The binder covers a long surface on a cystatin domain-containing protein from the sponge Amphimedon queenslandica, running from a helix near the target's N terminus across several loops to a group of strands. The binder is an 83-residue minibinder with two helices joined by a loop.

Target sequence: MNENAAAEKLKEESLWLLKRYSGGIAETGCALNSLPDAPEEGLDPMTVTPEVLNIAEKMKKEAEQKLKTNFTTFTPLYYIKKGEIDYCIRVRVDNGKIDVCGQYCAGSVMRVKAKHVTEDDDQTFF

Starting binder sequence: NNDEEKELVKIFRDIYIKLKPIERSYRNFLSYLKKALSQVSPSSKTGRKIRKQIRYNIKITTEDIKELEKGLRKIKKYLRANQ

Modelled complex:
Amino acid sequence: MNENAAAEKLKEESLWLLKRYSGGIAETGCALNSLPDAPEEGLDPMTVTPEVLNIAEKMKKEAEQKLKTNFTTFTPLYYIKKGEIDYCIRVRVDNGKIDVCGQYCAGSVMRVKAKHVTEDDDQTFF
Amino acid sequence: NNDEEKELVKIFRDIYIKLKPIERSYRNFLSYLKKALSQVSPSSKTGRKIRKQIRYNIKITTEDIKELEKGLRKIKKYLRANQ
């Protein structure tokens, strides 16, 4: 009796755990960026999420071409977003930081631009 | 009951196979957050604000990993005890 009850409880807990985490980090990414009373305006920088890391990786080759270099270090740090598809992502590279700006829609990147920045530069869509 | 135990083993095995890759992805993201924290300068107002967000995200991701680990350990213990 107690063994069956324990096994059934474990089953319920395990199914709940699977349901809670089945969406992966993408669903908890919304919670990760939601601090109590945190601003959500598109002009305030936000910490990276797995989706933004993927977007930055897709922009990397075009950023290298625009800046005429090959990055050994390419570490997205934080970003701003405008509307549904516009991103400007601040990335640590070998010789400091860059902003990589572009559009992401339907799994593809477009209109990628890149420029060197310092930590004190505000991020803008360029 | 042997049929019920076989069905529970199948259920737990299926859950374990699905949860294990999810735990790994959370661990990878935690590692990334720690790397990002080390790369964002505390010298600027923006840097300090982002570092605060990263530390919070590290805390939440760590709590999620602990919950996943605990669940996975319980499932593995059951599976070992029942073959």
């Amino acid at each position: 009796m107690n063994e069956n009850a324990a096994a059934e409880k474990l089953k319920e807990e395990s199914l709940w755990l699977l349901k809670r985490y089945s969406g992966g980090i993408a669903e908890t990414g919304c919670a990760l960026n939601s601090l109590p009373d945190a601003p959500e305006e598109g002009l305030d920088p936000m910490t990276v999420t797995p989706e933004v890391l993927n977007i930055a990786e897709k922009m990397k080759k075009e950023a290298e071409q625009k800046l005429k270099t090959n990055f050994t270090t390419f570490t997205p740090l934080y970003y701003i977003k405008k509307g549904e598809i516009d991103y400007c992502i601040r990335v640590r590279v070998d010789n400091g930081k860059i902003d990589v700006c572009g559009q992401y829609c339907a799994g593809s990147v477009m209109r990628v631009k890149a420029k060197h920045v310092t930590e004190d530069d505000d991020q803008t869509f360029f | 009951n042997n049929d019920e135990e076989k069905e529970l083993v199948k259920i737990f095995r299926d859950i374990y196979i699905k949860l294990k890759p999810i735990e790994r992805s959370y661990r990878n993201f935690l590692s990334y957050l720690k790397k990002a924290l080390s790369q964002v300068s505390p010298s600027s107002k923006t840097g300090r604000k982002i570092r605060k967000q990263i530390r919070y995200n590290i805390k939440i991701t760590t709590e999620d990993i602990k919950e996943l680990e605990k669940g996975l350990r319980k499932i593995k213990k059951y599976l070992r005890a029942n073959q």

Every structure and outcome here is a computed view of the interface, not a laboratory measurement. Edits are always to the binder, and each mutant is compared with the parent sequence, the best design up to that point.

## Mutant 1: V40E, K49R

When V40E and K49R are modeled, the complex is destabilized. Binder V40, in the loop, rests against target L77 and Y78. Glutamate trades this nonpolar contact for a salt bridge to target K97 but lies near the like charge of target E119. Arginine at 49 still touches target D44 but loses lysine's salt bridge. Either exchange could be costly.

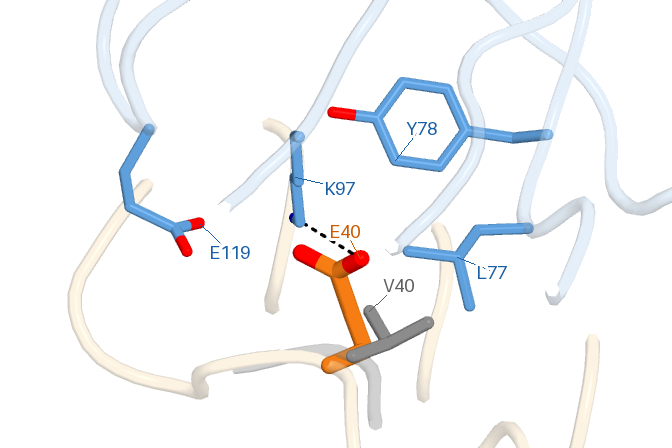
V40E beside target L77, Y78, K97 and E119, with the old side chain gray, the new one orange and target residues blue. The close-ups each come from a single predicted structure, whose polar contacts are dashed; the text goes by what most predictions agree on, which may be fewer bonds.

## Mutant 2: Q53E, Y56H

Should Q53E and Y56H be made, recognition of the target is expected to deteriorate. Binder Q53, in helix 2, hydrogen-bonds to the backbone of target T47. Glutamate, lacking the amide donor, only grazes that region. Histidine at 56 gives up a marginal contact with target S34.

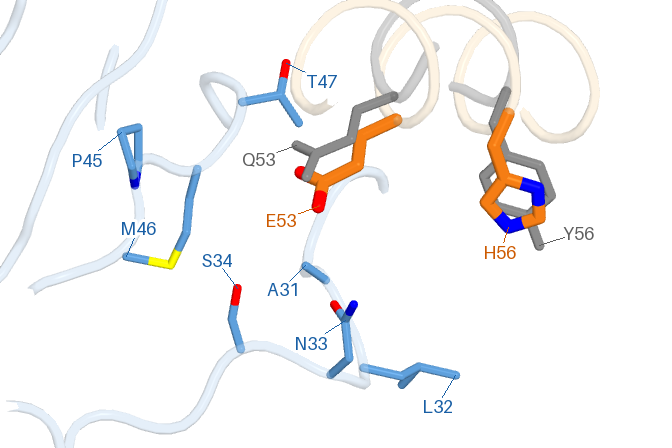
Q53E and Y56H with target A31 to S34 and P45 to T47.

## Mutant 3: I11Q, V40L, L68M

I11Q, V40L and L68M leave the binder's predicted potency about the same. Glutamine at 11 replaces packing against target K11 with a hydrogen bond, leucine at 40 preserves the nonpolar contact with target L77 and Y78, and methionine at 68 keeps target Y21 while losing L17. The starting design remains the parent sequence.

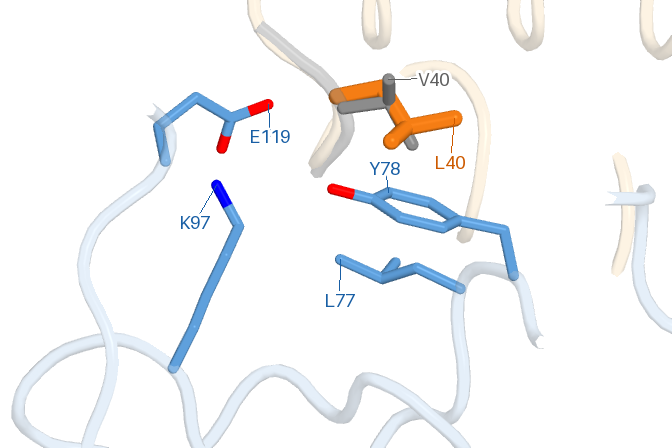
V40L with target L77, Y78, K97 and E119.

## Mutant 4: L8A, Q53V

Modeling L8A and Q53V destabilizes the complex. Alanine at 8, early in helix 1, appears too short to reach target K11 as leucine does. Valine at 53 touches target L35, P39 and T47, but its side chain cannot form glutamine's hydrogen bond.

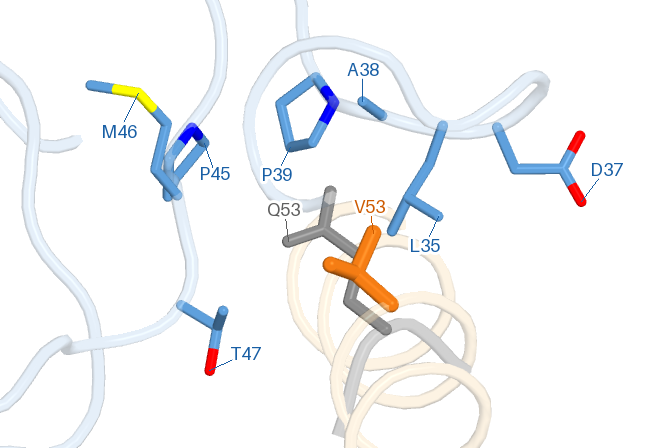
Q53V among target L35, P39, P45, M46 and T47.

## Mutant 5: F12Y, L19Q, Q39M

With F12Y, L19Q and Q39M, recognition is predicted to deteriorate sharply, and no reliable binding arrangement emerges. In the parent sequence, F12 lies against target L10 and K11, L19 against target L17 and L18, and Q39 against target R92. A polar amide facing leucines is a plausible liability, though the edits cannot be separated.

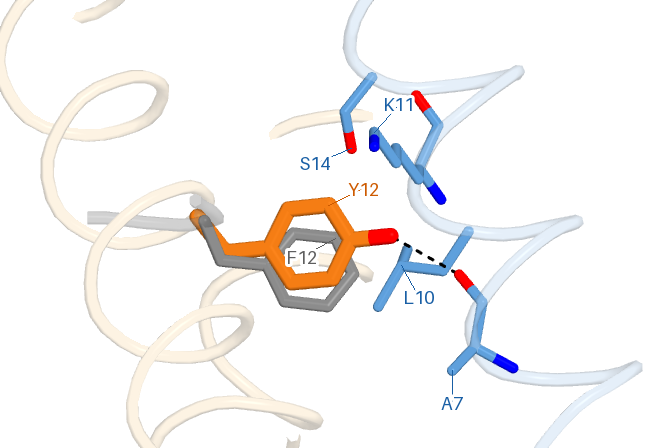
F12Y with target A7, L10, K11 and S14.

## Mutant 6: F12L, K18M, I50K

F12L, K18M and I50K render the binder less potent in the prediction. Leucine at 12 keeps target L10 but loses K11, while methionine at 18 still meets target L18. Binder I50 normally sits against target P45, M46 and Y78; lysine instead reaches target L32, and the binder shifts. A charge may be ill suited to that nonpolar patch.

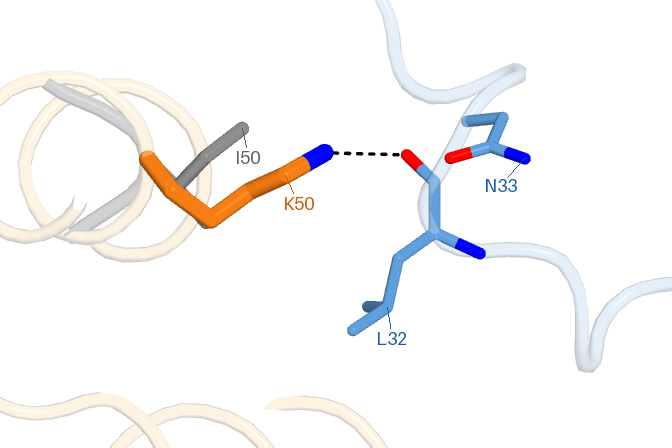
I50K near target L32 and N33, with the old binder laid onto the new pose.

## Mutant 7: Y32W, S41P, Y56F

When Y32W, S41P and Y56F are modeled, the complex loses stability. Binder Y32 fits against target V48, L53, T75 and P76 and hydrogen-bonds to the P76 backbone. Tryptophan loses both that bond and V48, suggesting that the larger ring fits less well. Proline at 41 still touches target E119, and phenylalanine at 56 finds no lasting partner.

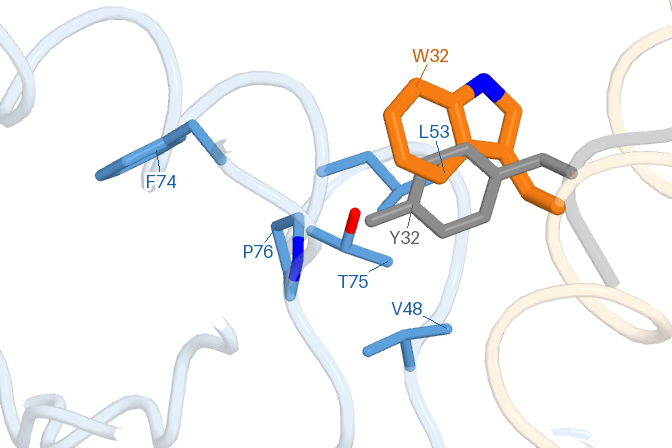
Y32W with target V48, L53, F74, T75 and P76.

## Mutant 8: A36V, I54A

Should A36V and I54A be made, recognition is expected to improve. Alanine at 36, in helix 1, scarcely reaches target L77, whereas valine rests against it, plausibly filling a nonpolar gap. Position 54 only brushes target T47 before and after, although binder I50 and Q53 form new hydrogen bonds to T47. Both edits enter the parent sequence.

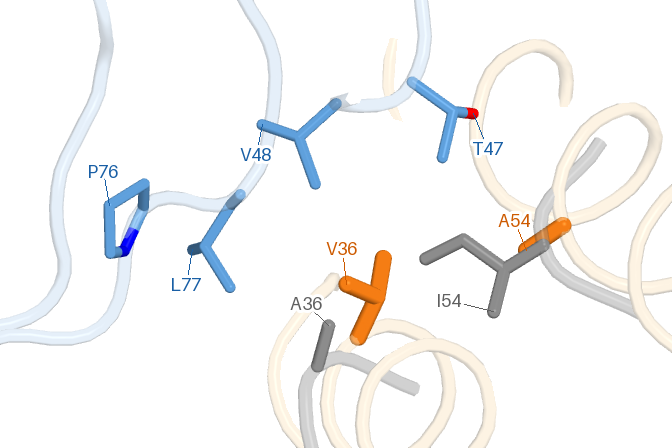
A36V and I54A with target T47, V48, P76 and L77.

## Mutant 9: F12M, Y32F, A54E

F12M, Y32F and A54E render the binder more potent as modeled. Methionine at 12 meets the same target L10, K11 and S14 as phenylalanine. Phenylalanine at 32 retains target V48, L53 and P76 but loses T75 and the hydroxyl's hydrogen bond. Glutamate at 54 remains peripheral. Nearby, binder L8 gains target A7, but the contacts do not clearly explain the improvement. All three edits are carried forward.

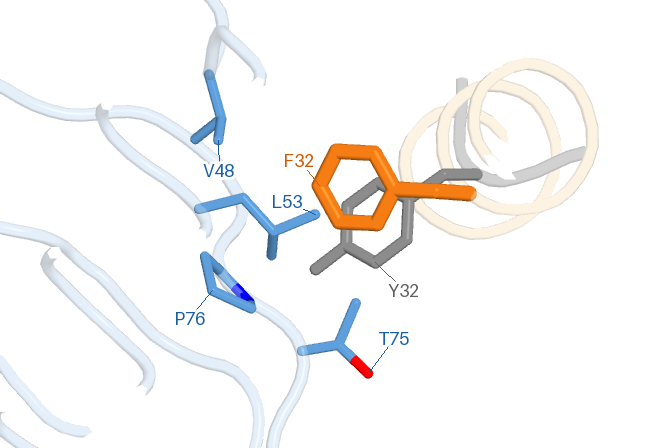
Y32F with target V48, L53, T75 and P76.

## Mutant 10: M12F, E54A

When M12F and E54A are modeled, the complex is strongly destabilized. Phenylalanine at 12 misses target S14, binder L8 loses target A7, and binder N57 loses its hydrogen bond to target T47. Because these reversions leave F32 in place, the preceding gain seems to need M12, E54 or both.

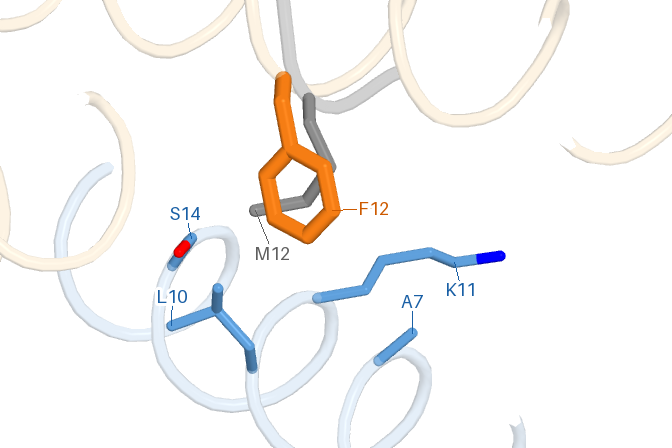
M12F with target A7, L10, K11 and S14.

## Mutant 11: I22A, F29Y, F32T

Should I22A, F29Y and F32T be made, predicted recognition deteriorates greatly. Alanine at 22 leaves the ring of target Y21 for S22. Tyrosine at 29 keeps most of phenylalanine's partners and hydrogen-bonds to the backbone of target V48. Threonine at 32 retains only target L53, losing V48 and P76. The new bond apparently cannot offset the lost nonpolar bulk.

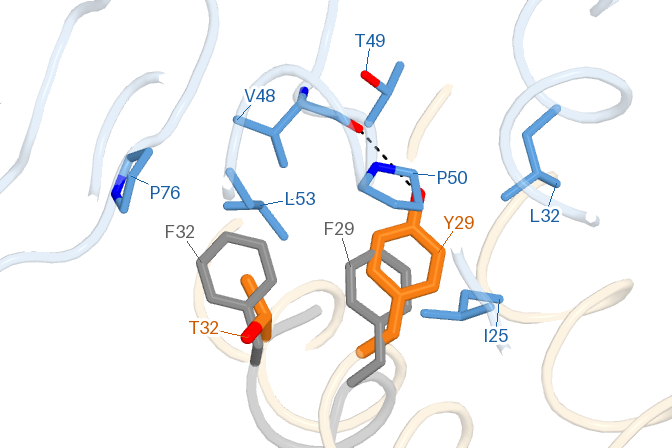
F29Y and F32T with target I25, L32, V48, T49, P50, L53 and P76.

## Mutant 12: I50G, D64N, Y78F

I50G, D64N and Y78F render the binder far less potent in the prediction. Asparagine at 64 still hydrogen-bonds to target Y21, and phenylalanine at binder position 78 still meets target L10. Glycine at 50 abandons target P45, M46, T47 and Y78 and may also loosen helix 2, making it the likeliest cause.

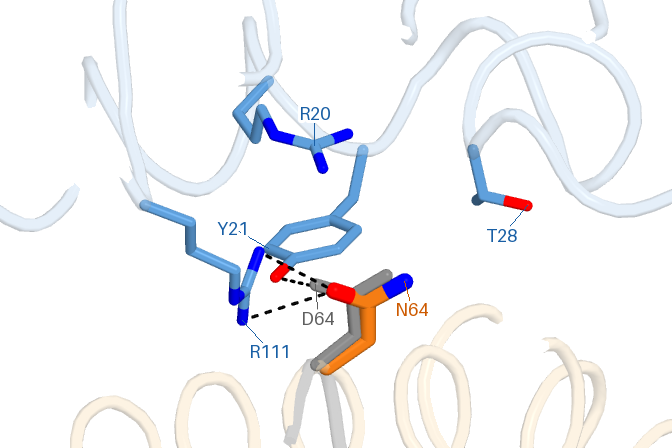
D64N with target R20, Y21, T28 and R111, the old binder laid onto the new pose.

## Mutant 13: M12F, F32T

Modeling M12F with F32T destabilizes the complex. Phenylalanine at 12 keeps methionine's partners this time, although binder L8 again loses target A7. Threonine at 32 again reaches only target L53, consistent with that site preferring a ring to a small polar group.

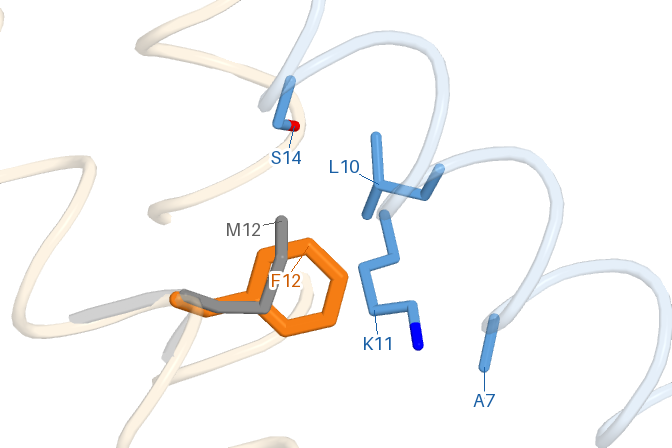
M12F with target A7, L10, K11 and S14.

## Mutant 14: K18E, L19I, F29I

With K18E, L19I and F29I, recognition is expected to deteriorate severely. Positions 18 and 19 keep their contacts with the target's leucines, despite a reversed charge and altered branching. Isoleucine at 29 loses phenylalanine's hold on target I25, L32, T49 and P50, suggesting that hydrophobicity is insufficient without the ring's reach.

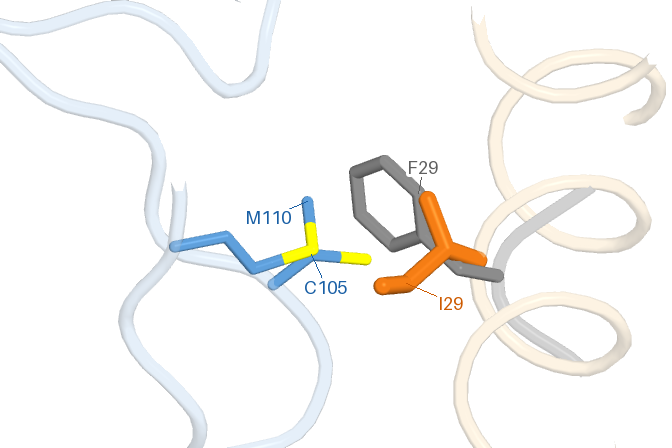
F29I with target C105 and M110, the old binder laid onto the new pose.

## Mutant 15: Y26Q, S41K, Q53N

Y26Q, S41K and Q53N render the modeled binder much less potent. Binder Y26 lies along target Y21, G24 and I25 and hydrogen-bonds to T28 and the G24 backbone; glutamine maintains none of this, probably the main loss. Lysine at 41 finds no stable partner, and the shorter asparagine at 53 loses target N33 and only skims T47.

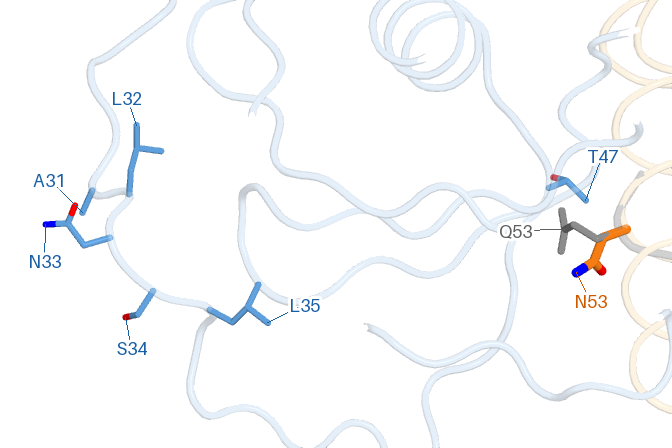
Q53N with target A31 to L35 and T47.

## Mutant 16: L19Y, I50K, L68A

When L19Y, I50K and L68A are modeled, the complex is greatly destabilized, and the binder cannot be placed reliably. Judging from the parent sequence, tyrosine could crowd target L17 and L18, lysine brings charge to the patch around target M46, and alanine removes bulk beside target Y21.

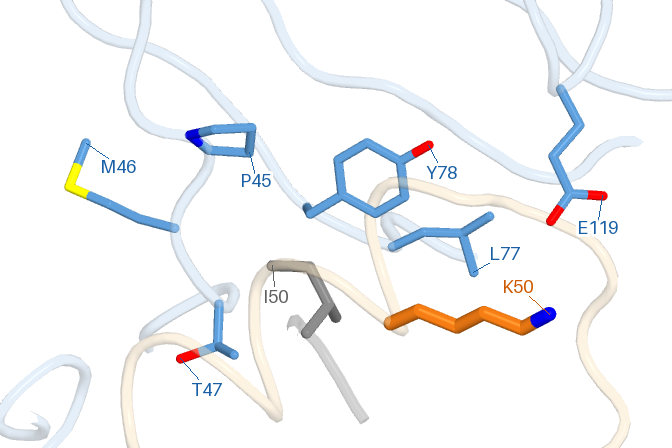
I50K with target P45, M46, T47, L77, Y78 and E119, the mutant laid onto the earlier design's pose.

## Mutant 17: L19H, Y56F

Should L19H and Y56F be made, predicted recognition deteriorates drastically, with no dependable binding arrangement. Histidine puts a polar ring where leucine meets target L17 and L18, while phenylalanine removes only a hydroxyl from a residue touching target A31. Position 19 is the likelier cause, since mutants carrying glutamine or tyrosine there also lack a reliable placement.

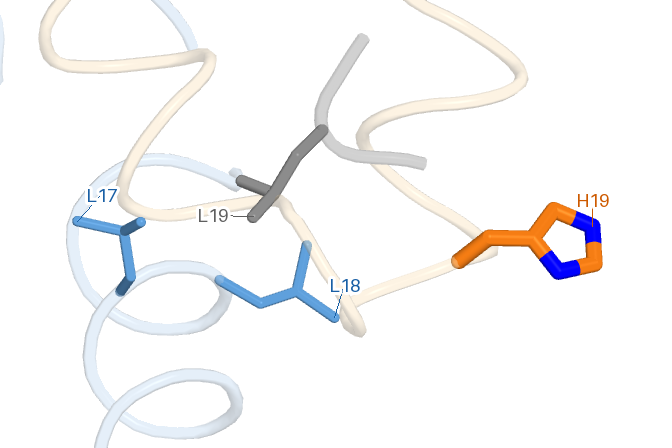
L19H with target L17 and L18, the mutant laid onto the earlier design's pose.

## What the target asks of a binder

The best design is mutant 9, which differs from the start by F12M, Y32F, A36V and I54E and has a confidently predicted interface.

Final binder sequence: NNDEEKELVKIMRDIYIKLKPIERSYRNFLSFLKKVLSQVSPSSKTGRKIRKQERYNIKITTEDIKELEKGLRKIKKYLRANQ

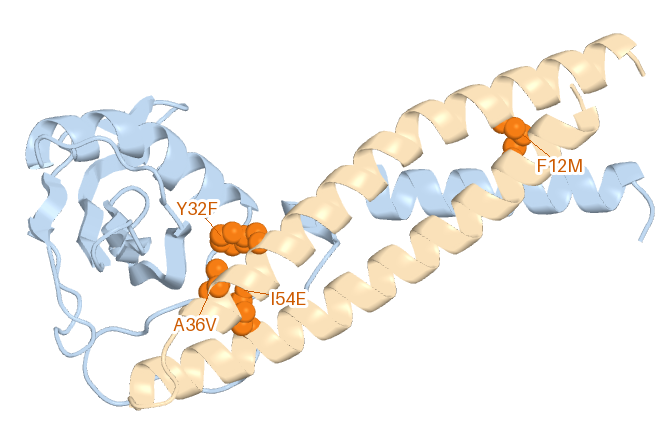
The whole final complex, with the target pale blue, the binder pale orange and side chains that differ from the start as orange spheres.

The predictions favor a largely nonpolar face along binder helix 1: methionine at 12 against target L10, K11 and S14, leucine at 19 against target L17 and L18, and isoleucine at 22 against target Y21. Aromatic rings follow, with tyrosine at 26 hydrogen-bonding to target T28, phenylalanine at 29 on target I25 and P50, and phenylalanine at 32 on target V48, L53 and P76. Aliphatic side chains at 36 and 40 suit target L77.

On helix 2, they favor isoleucine at 50 against target P45, M46 and Y78, glutamine at 53 beside target T47, and glutamate at the peripheral position 54. Binder K49, E67 and K74 form salt bridges with target D44, R20 and E13, though the latter two pairs go untested.

Since every mutant combines edits, these assignments remain inferences. The predictions disfavor polar or aromatic residues at 19, loss of the rings at 26, 29 and 32, tryptophan at 32, charge at 40, and lysine or glycine at 50.